# Nanobody substitutions against a YcfA family protein

Target, a YcfA family protein from Pseudomonadota: MYRVYKRYMNSADLIRELKKAGWMEVRSRGSHHIFRHPDHGHSVTVPHPKKGLGKGLVAAIRKQAGLK

Starting nanobody: QVQLQESGGGLVQPGGSLRLSCAASGFTVGNDVMYWVRQAPEKGLEWVSTIDKRDGDTYYKESVKGRFTVSRDNAKNTLYLQMNSLKPEDAAQYYCATFQDDPEGTFLLYRGQGTQVTVSS

Here is the predicted structure of the unmutated complex.
Amino acid sequence: MYRVYKRYMNSADLIRELKKAGWMEVRSRGSHHIFRHPDHGHSVTVPHPKKGLGKGLVAAIRKQAGLK
Amino acid sequence: QVQLQESGGGLVQPGGSLRLSCAASGFTVGNDVMYWVRQAPEKGLEWVSTIDKRDGDTYYKESVKGRFTVSRDNAKNTLYLQMNSLKPEDAAQYYCATFQDDPEGTFLLYRGQGTQVTVSS
């Protein structure tokens, strides 16, 4: 039996989810990629590239972006 | 100077179609992320659709997916929104938009004057 543990360990996967929700990169400084969305007055920053993002950081970024 | 000019709005019946255009000047649409946003009375701006720079990947708000198509013509520096199967909830002022850097280091959302889409039975 195969079990899939779905989480955003890879920053590229998190960025893909952000883009599907309308968040697009406007600037990067080193590993800090800054995203904006027309509906929101704030930025969301993603460390990228990263093979593994911590579970807490992923949850915080998702909350900032209005994802569940 | 960045300028965006929307056109193509109008009155349609539910289920109808419209094609919006956005003529841009002062920048190249293919080099920037371009958005369609809309604003209904007493509401804030609502993201509708995105076309990414260069590769032109497209993204849509869930409620318009499958009905709306964003595209661009880089030779004419023009962005389009094809709207099919229009619903009363799609009625709004529609804007094309892009984030531009300002000298103070913030990102401003530039948009044109908009074009009105009205859907009535």

The site centred on the target's strand residues Met24 to Arg27, Arg29, Ile34 and Arg36, flanked by Lys19 in a helix and by Gly22 and His37 to Asp39 in loops. It mixed nonpolar surface at Met24, Val26 and Pro38 with several positive charges. In the starting complex, the binder's CDR1 and CDR2 loops gathered around Met24, CDR3 covered Val26, and framework residues met Pro38.

All structures and outcomes here were predicted by a model, and none was verified by experiment. Each step was compared with the template, meaning the best design up to that point. Residues are numbered sequentially along each chain, without an antibody numbering scheme.

## 1. Phe107Val

Phe107, in the binder's CDR3, lay against target Val26 and Arg27 and made a backbone hydrogen bond to Arg36. Replacing it with valine was predicted to be neutral, and the template was unchanged.

Valine kept the hydrogen bond and the Val26 contact but did not reach Arg27. An aromatic ring therefore seemed dispensable here.

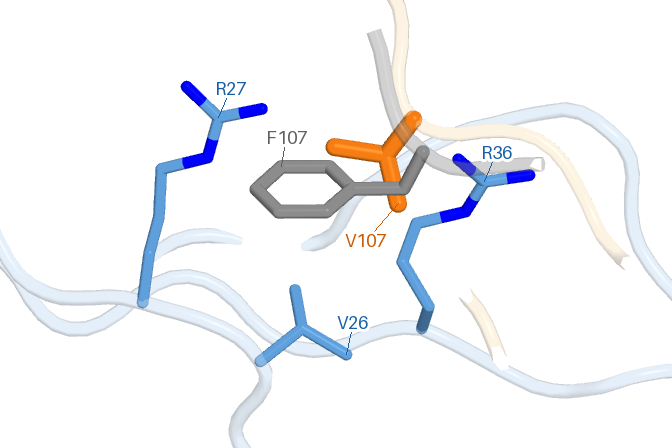
Phe107Val, with the old side chain in gray, the new one in orange, and target Val26, Arg27 and Arg36 in blue. Here and below, any dashes link polar atoms that lie close in one sampled model; the text follows the consensus of the predictions, so the two can differ.

## 2. Tyr59Ile

Isoleucine replaced Tyr59 of CDR2, which rested on target Lys19 and Met24. The variant underperformed in silico and was set aside.

Ile59 touched target Lys19 and Lys20 but missed Met24, which also lost its contact with binder Tyr35. A short, branched side chain probably covered the methionine less well than a broad ring.

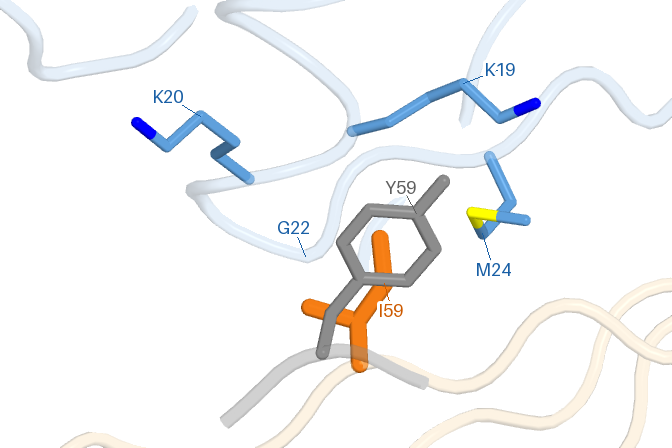
Tyr59Ile beside target Lys19, Lys20, Gly22 and Met24.

## 3. Asp52Glu

Asp52 in CDR2 formed a salt bridge with target Lys19 and touched Met24. Lengthening it to glutamate left the ranking about the same, so aspartate stayed.

Glu52 made both of the same contacts, suggesting that the site could accommodate an extra methylene group with the charge preserved.

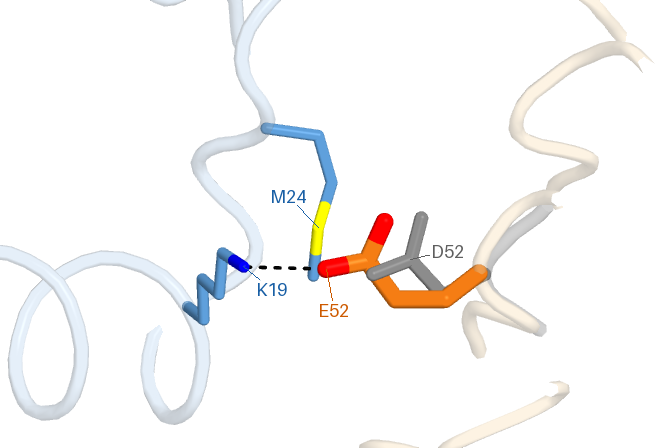
Asp52Glu with target Lys19 and Met24.

## 4. Phe99Glu

This step put glutamate in place of CDR3's Phe99, whose ring contacted target Val26, Arg36, His37 and Pro38. The substitution was predicted to be deleterious and was not kept.

Glu99 formed a salt bridge with Arg36 but left the other three residues. The binder also lost the Tyr35 contact with target Met24, the Leu109 contact with Pro38 and the backbone hydrogen bond from Phe107 to Arg36. In this geometry, the charge pair apparently could not repay the wider disturbance.

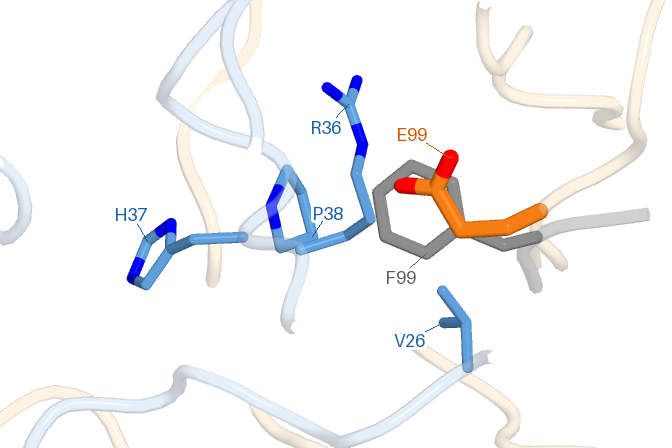
Phe99Glu among target Val26, Arg36, His37 and Pro38.

## 5. Leu109Phe

Leu109, a CDR3 residue that sat against target Pro38, was enlarged to phenylalanine. The variant ranked lower, and leucine was retained.

Phe109 still met Pro38. Target Arg36 gained a hydrogen bond from binder Tyr35 to its backbone but lost the one with the backbone of binder Phe107. The bulkier ring may have shifted its neighbours, although these contacts did not clearly explain the drop.

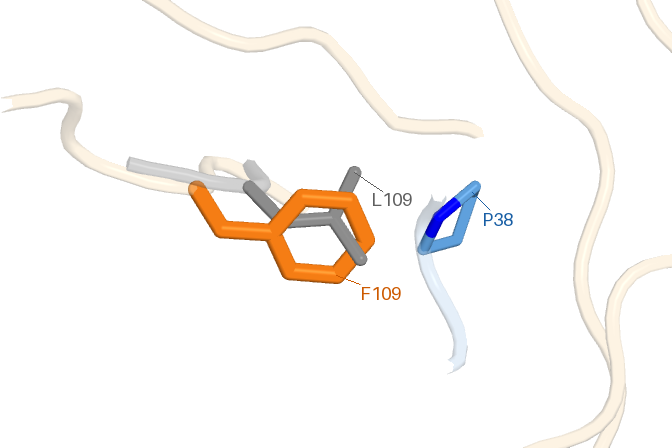
Leu109Phe next to target Pro38.

## 6. Phe99Lys

Binder Phe99, with its contacts to target Val26, Arg36, His37 and Pro38, was changed to lysine. In silico the variant performed about as well as the template, which remained in place.

Lys99 touched only Val26, and binder Phe107 lost both its Arg27 contact and its hydrogen bond to Arg36. The contacts did not explain why such losses were tolerated, but the ring at position 99 was evidently replaceable.

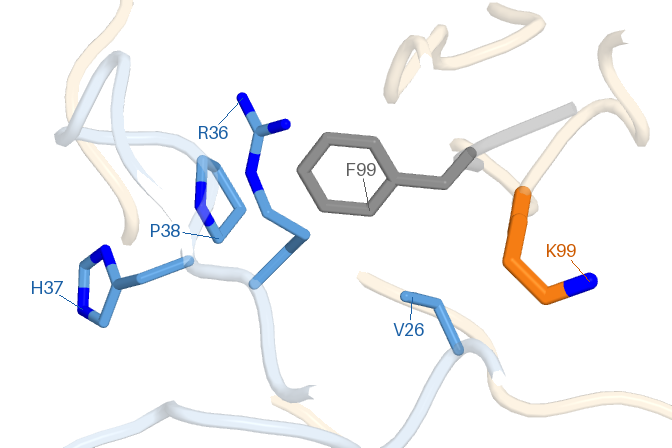
Phe99Lys with target Val26, Arg36, His37 and Pro38.

## 7. Tyr59Gln

Glutamine was substituted for Tyr59, the CDR2 residue spanning target Lys19 and Met24. This change was expected to hurt and was dropped.

Like isoleucine, glutamine lay against target Lys19 and Lys20 without touching Met24. A polar and a nonpolar replacement had now behaved alike, which pointed to the ring's shape and reach as the useful features.

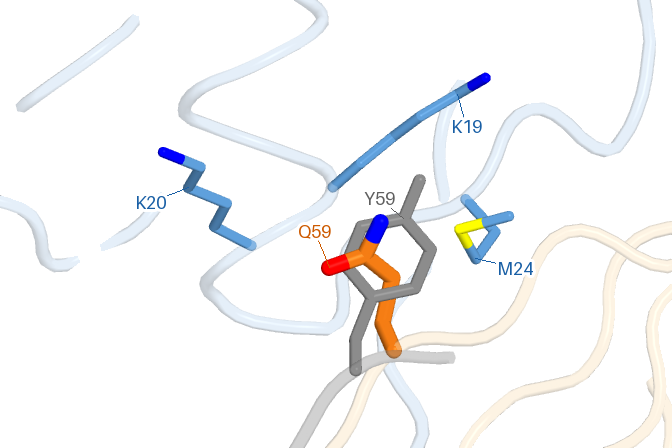
Tyr59Gln near target Lys19, Lys20 and Met24.

## 8. Glu104Trp

Glu104 in CDR3, which had no consistent contact with the target, became tryptophan. The predicted effect was neutral, and the substitution was not carried forward.

Tryptophan found no lasting partner either. The position probably lay too far from the target for even this large chemical change to matter.

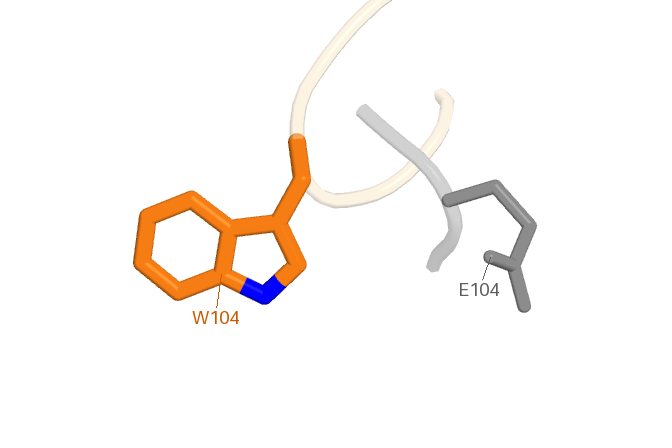
Glu104Trp, with the old binder laid onto the new pose and no target residue close enough to be drawn.

## 9. Phe107Ile

Isoleucine took the place of CDR3's Phe107, which contacted target Val26 and Arg27 and had a backbone hydrogen bond to Arg36. The variant outperformed the template in silico and replaced it.

Ile107 preserved all of these interactions, while binder Phe99 lost touch with target Pro38. One carbon larger than valine, isoleucine reached Arg27 where valine had not. It may have fitted the strand more snugly than phenylalanine, although the contacts alone showed no advantage.

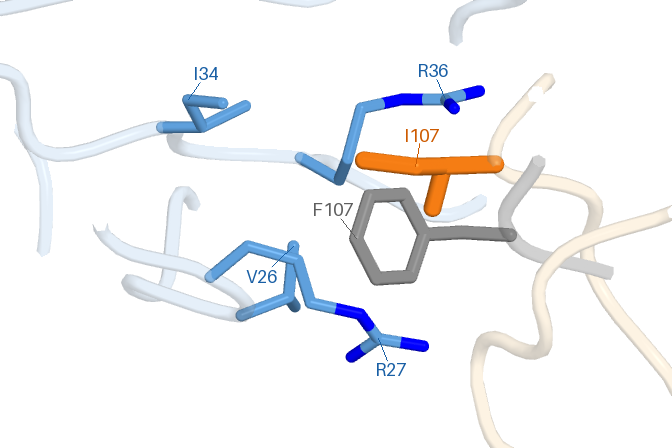
Phe107Ile with target Val26, Arg27, Ile34 and Arg36.

## 10. Asp101Trp

In the new template, Asp101 of CDR3 formed a salt bridge with target Arg27. Exchanging it for tryptophan was expected neither to help nor to hurt, and aspartate was kept.

Trp101 lay on target Val26 and Arg27, while binder Ile107 traded its packing on Val26 for packing on Arg36. Binder Tyr59 picked up target Lys20, and Phe99 regained Pro38. The added packing plausibly offset the missing salt bridge.

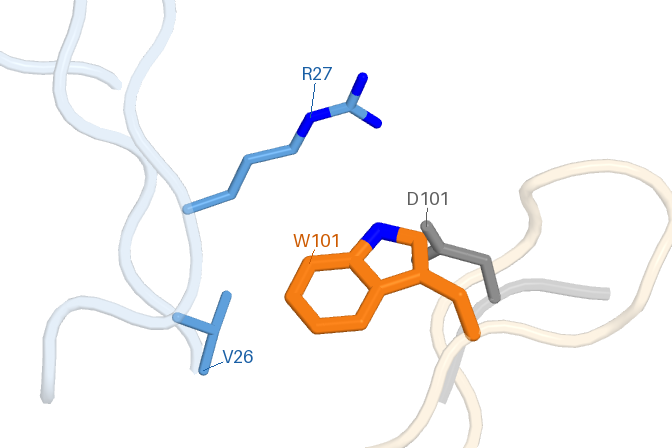
Asp101Trp beside target Val26 and Arg27.

## 11. Lys53His

Lys53 in CDR2, which was hydrogen-bonded to the backbone of target Glu25, was changed to histidine. The result ranked below the template and was discarded.

His53 made no stable contact with the target, although binder Phe99 again touched Pro38. Histidine probably lacked the length and flexibility that let lysine reach the strand's backbone.

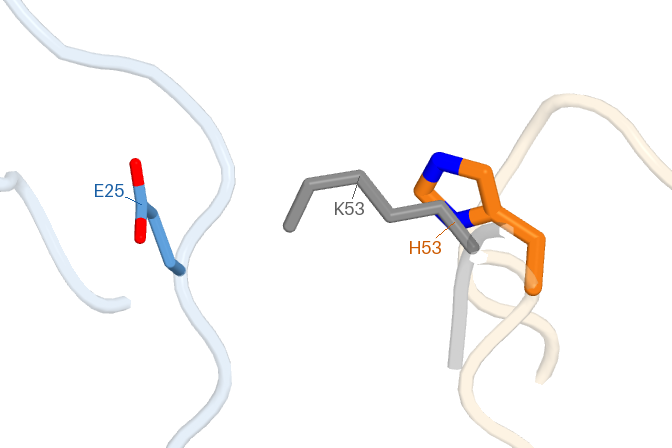
Lys53His with target Glu25.

## 12. Tyr59Asp

This step placed aspartate at binder position 59, where tyrosine had covered target Lys19 and Met24. It was predicted to be strongly deleterious, so tyrosine remained.

The model could not place the variant reliably on the target, leaving no contacts to interpret. Despite the nearby lysine, removing the ring and setting a short, charged group beside nonpolar Met24 was probably costly.

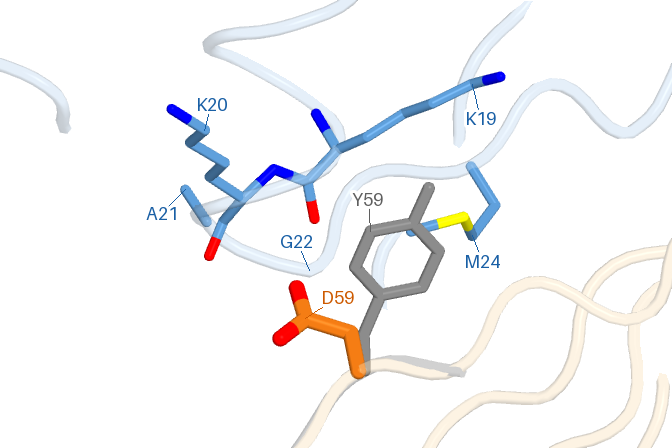
Tyr59Asp laid onto the template's pose, with target Lys19, Lys20, Ala21, Gly22 and Met24.

## 13. Val33Leu

Val33 of CDR1, in contact with target Met24, was extended to leucine. The variant underperformed the template in silico and was not adopted.

Leu33 still touched Met24, and binder Phe99 regained target Pro38. However, CDR2 lost both the Asp52 salt bridge to target Lys19 and the Lys53 hydrogen bond to Glu25. The extra bulk may have pushed that neighbouring loop away from its partners.

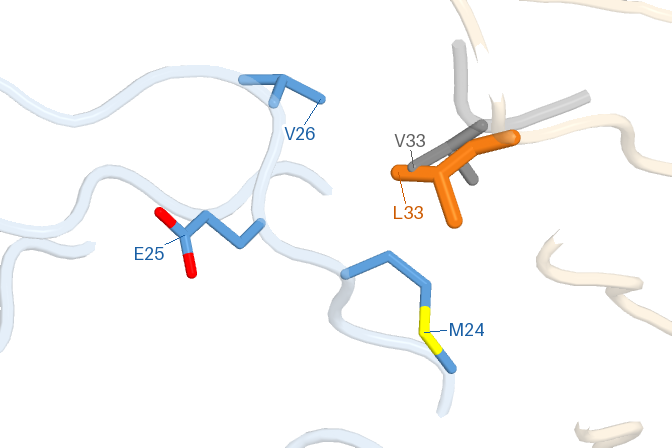
Val33Leu alongside target Met24, Glu25 and Val26.

## 14. Leu108Lys

Leu108 in CDR3 only grazed target Arg36. Its replacement by lysine was predicted to be beneficial, and Lys108 joined Ile107 in the template.

The lysine had no persistent contact with the target, so the interface offered no direct explanation. A charged side chain may simply have suited an exposed position better than a hydrophobic one.

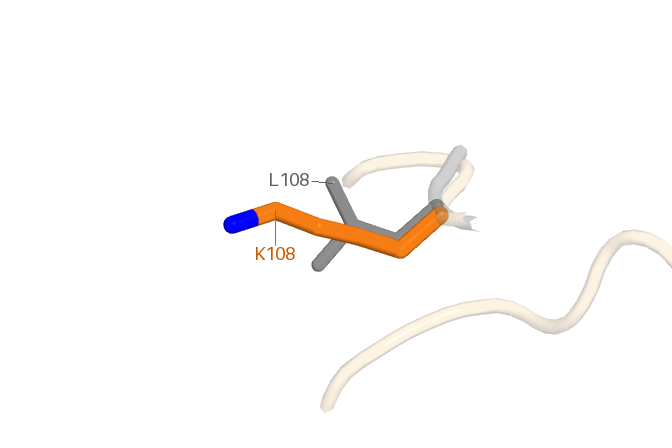
Leu108Lys, with no target residue near enough to be shown.

## 15. Thr50Glu

Glutamate replaced Thr50, a small CDR2 residue set against target Met24. The variant ranked far lower and was rejected.

No dependable binding arrangement emerged from the model. A likely cause was that the longer, charged side chain would have had to shed its water to enter the close packing around Met24.

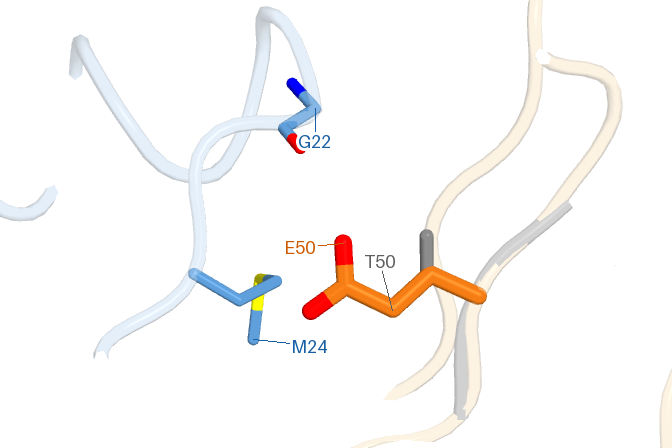
Thr50Glu laid onto the template's pose, with target Gly22 and Met24.

## 16. Thr50Trp

The same binder threonine, with its contact to target Met24, was next changed to tryptophan. The substitution was expected to hurt, and the template kept Thr50.

Trp50 touched target Lys19, Gly22 and Met24 and hydrogen-bonded to the Lys19 backbone. Binder Tyr35 gained packing on Gly22 and hydrogen bonds to the Gly22 and Met24 backbones. In exchange, binder Asp52 and Tyr59 left Met24, and Lys53 lost its bond to Glu25. The large ring seemed to displace interactions worth more than those it created, consistent with a preference for a small residue here.

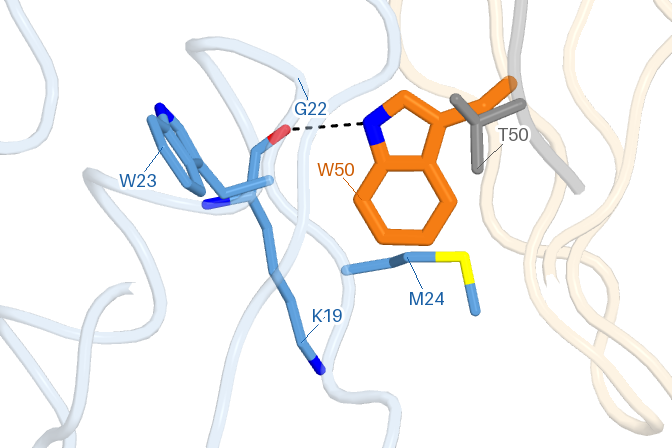
Thr50Trp among target Lys19, Gly22, Trp23 and Met24.

## 17. Tyr59Trp

Tryptophan was tried in place of binder Tyr59, over target Lys19 and Met24. It ranked about level with the template, which stayed as it was.

Trp59 held both contacts and added target Lys20. Binder Tyr35 also gained a hydrogen bond to the target's Arg36 backbone, and Phe99 touched Pro38. Tryptophan was the only replacement at position 59 to preserve both the Met24 contact and the ranking, which supported a need for an aromatic ring.

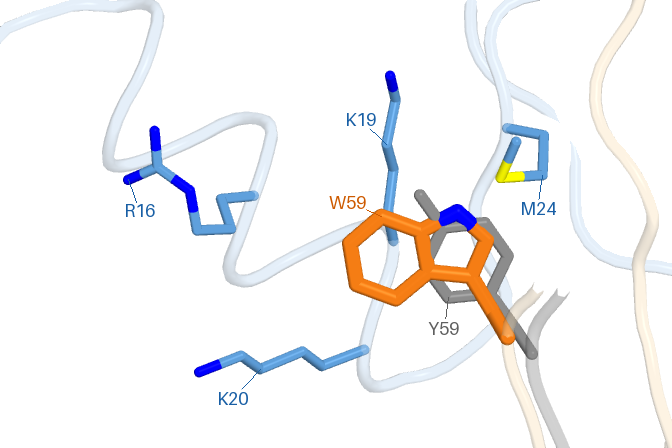
Tyr59Trp with target Arg16, Lys19, Lys20 and Met24.

## 18. Phe99Asp

Phe99 of CDR3, which in this template contacted target Val26, Arg36 and His37, became aspartate. The variant ranked higher and was adopted as the template.

Asp99 stayed against Val26 and Arg36, adding a salt bridge with Arg36 and a backbone hydrogen bond to Arg27. Binder Val33 gained target Val26, Ile107 packed against Arg36, and Asp101 formed a salt bridge with Arg29. Binder Trp47 and Leu109 lost target Ala21 and Pro38, respectively.

Charge alone was an unlikely explanation, since glutamate had ranked lower and lysine had been neutral. The shorter acid may have paired with Arg36 while letting CDR3 settle close to the strand. The other two were tested on the starting design, however, so the comparison was imperfect.

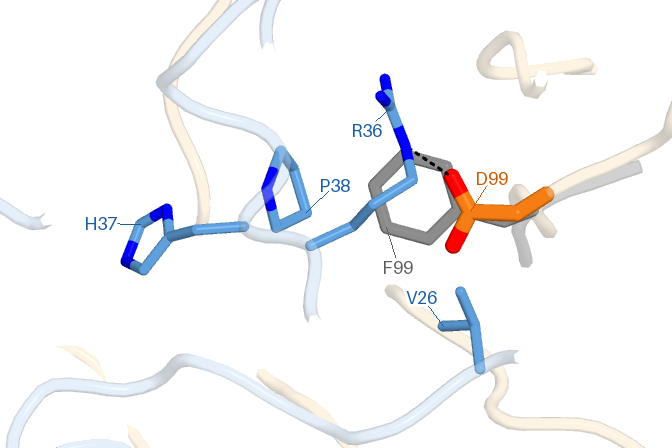
Phe99Asp with target Val26, Arg36, His37 and Pro38.

## The final design and what the predictions favored

The best design carried Phe99Asp/Phe107Ile/Leu108Lys: QVQLQESGGGLVQPGGSLRLSCAASGFTVGNDVMYWVRQAPEKGLEWVSTIDKRDGDTYYKESVKGRFTVSRDNAKNTLYLQMNSLKPEDAAQYYCATDQDDPEGTIKLYRGQGTQVTVSS

It ranked far higher than the starting nanobody, and its interface was predicted with moderate confidence.

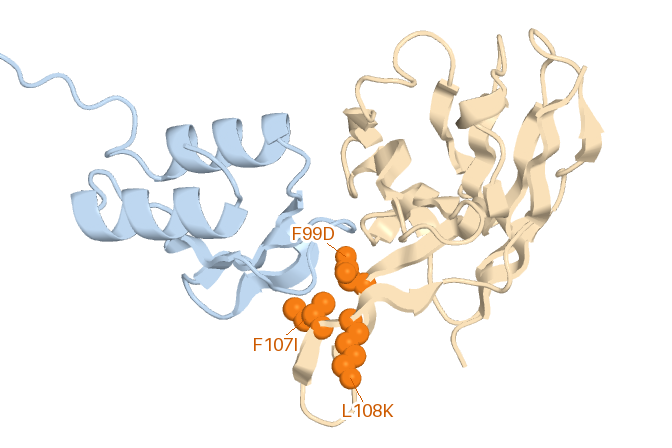
The whole final complex, with the target in pale blue, the binder in pale orange and the side chains of Phe99Asp/Phe107Ile/Leu108Lys as orange spheres.

Around target Met24, the predictions favored small, uncharged binder residues at positions 33 and 50 and an aromatic ring at 59. Beside this cluster, either acid at position 52 paired with target Lys19, and a long lysine at 53 reached the Glu25 backbone. Binder Tyr35, Val37 and Trp47 covered target Pro38, but they were never varied.

On the target's arginine-rich side, the preferred CDR3 had aspartate at 99 for Arg36 and isoleucine at 107, lying across Val26, Arg27, Ile34 and Arg36. Binder Asp101 paired with Arg27 and Arg29, though tryptophan had been tolerated there, and Gly105 added a backbone hydrogen bond to Arg29. Outside the main contacts, lysine was favored over leucine at binder position 108.

The predictions argued against extra bulk at binder positions 33, 50 and 109, histidine at 53, glutamate at 99 and loss of the ring at 59. The heaviest penalties came from acids at 50 and 59, beside target Met24, so even this positively charged target appeared to welcome negative charge only where it fitted a specific partner.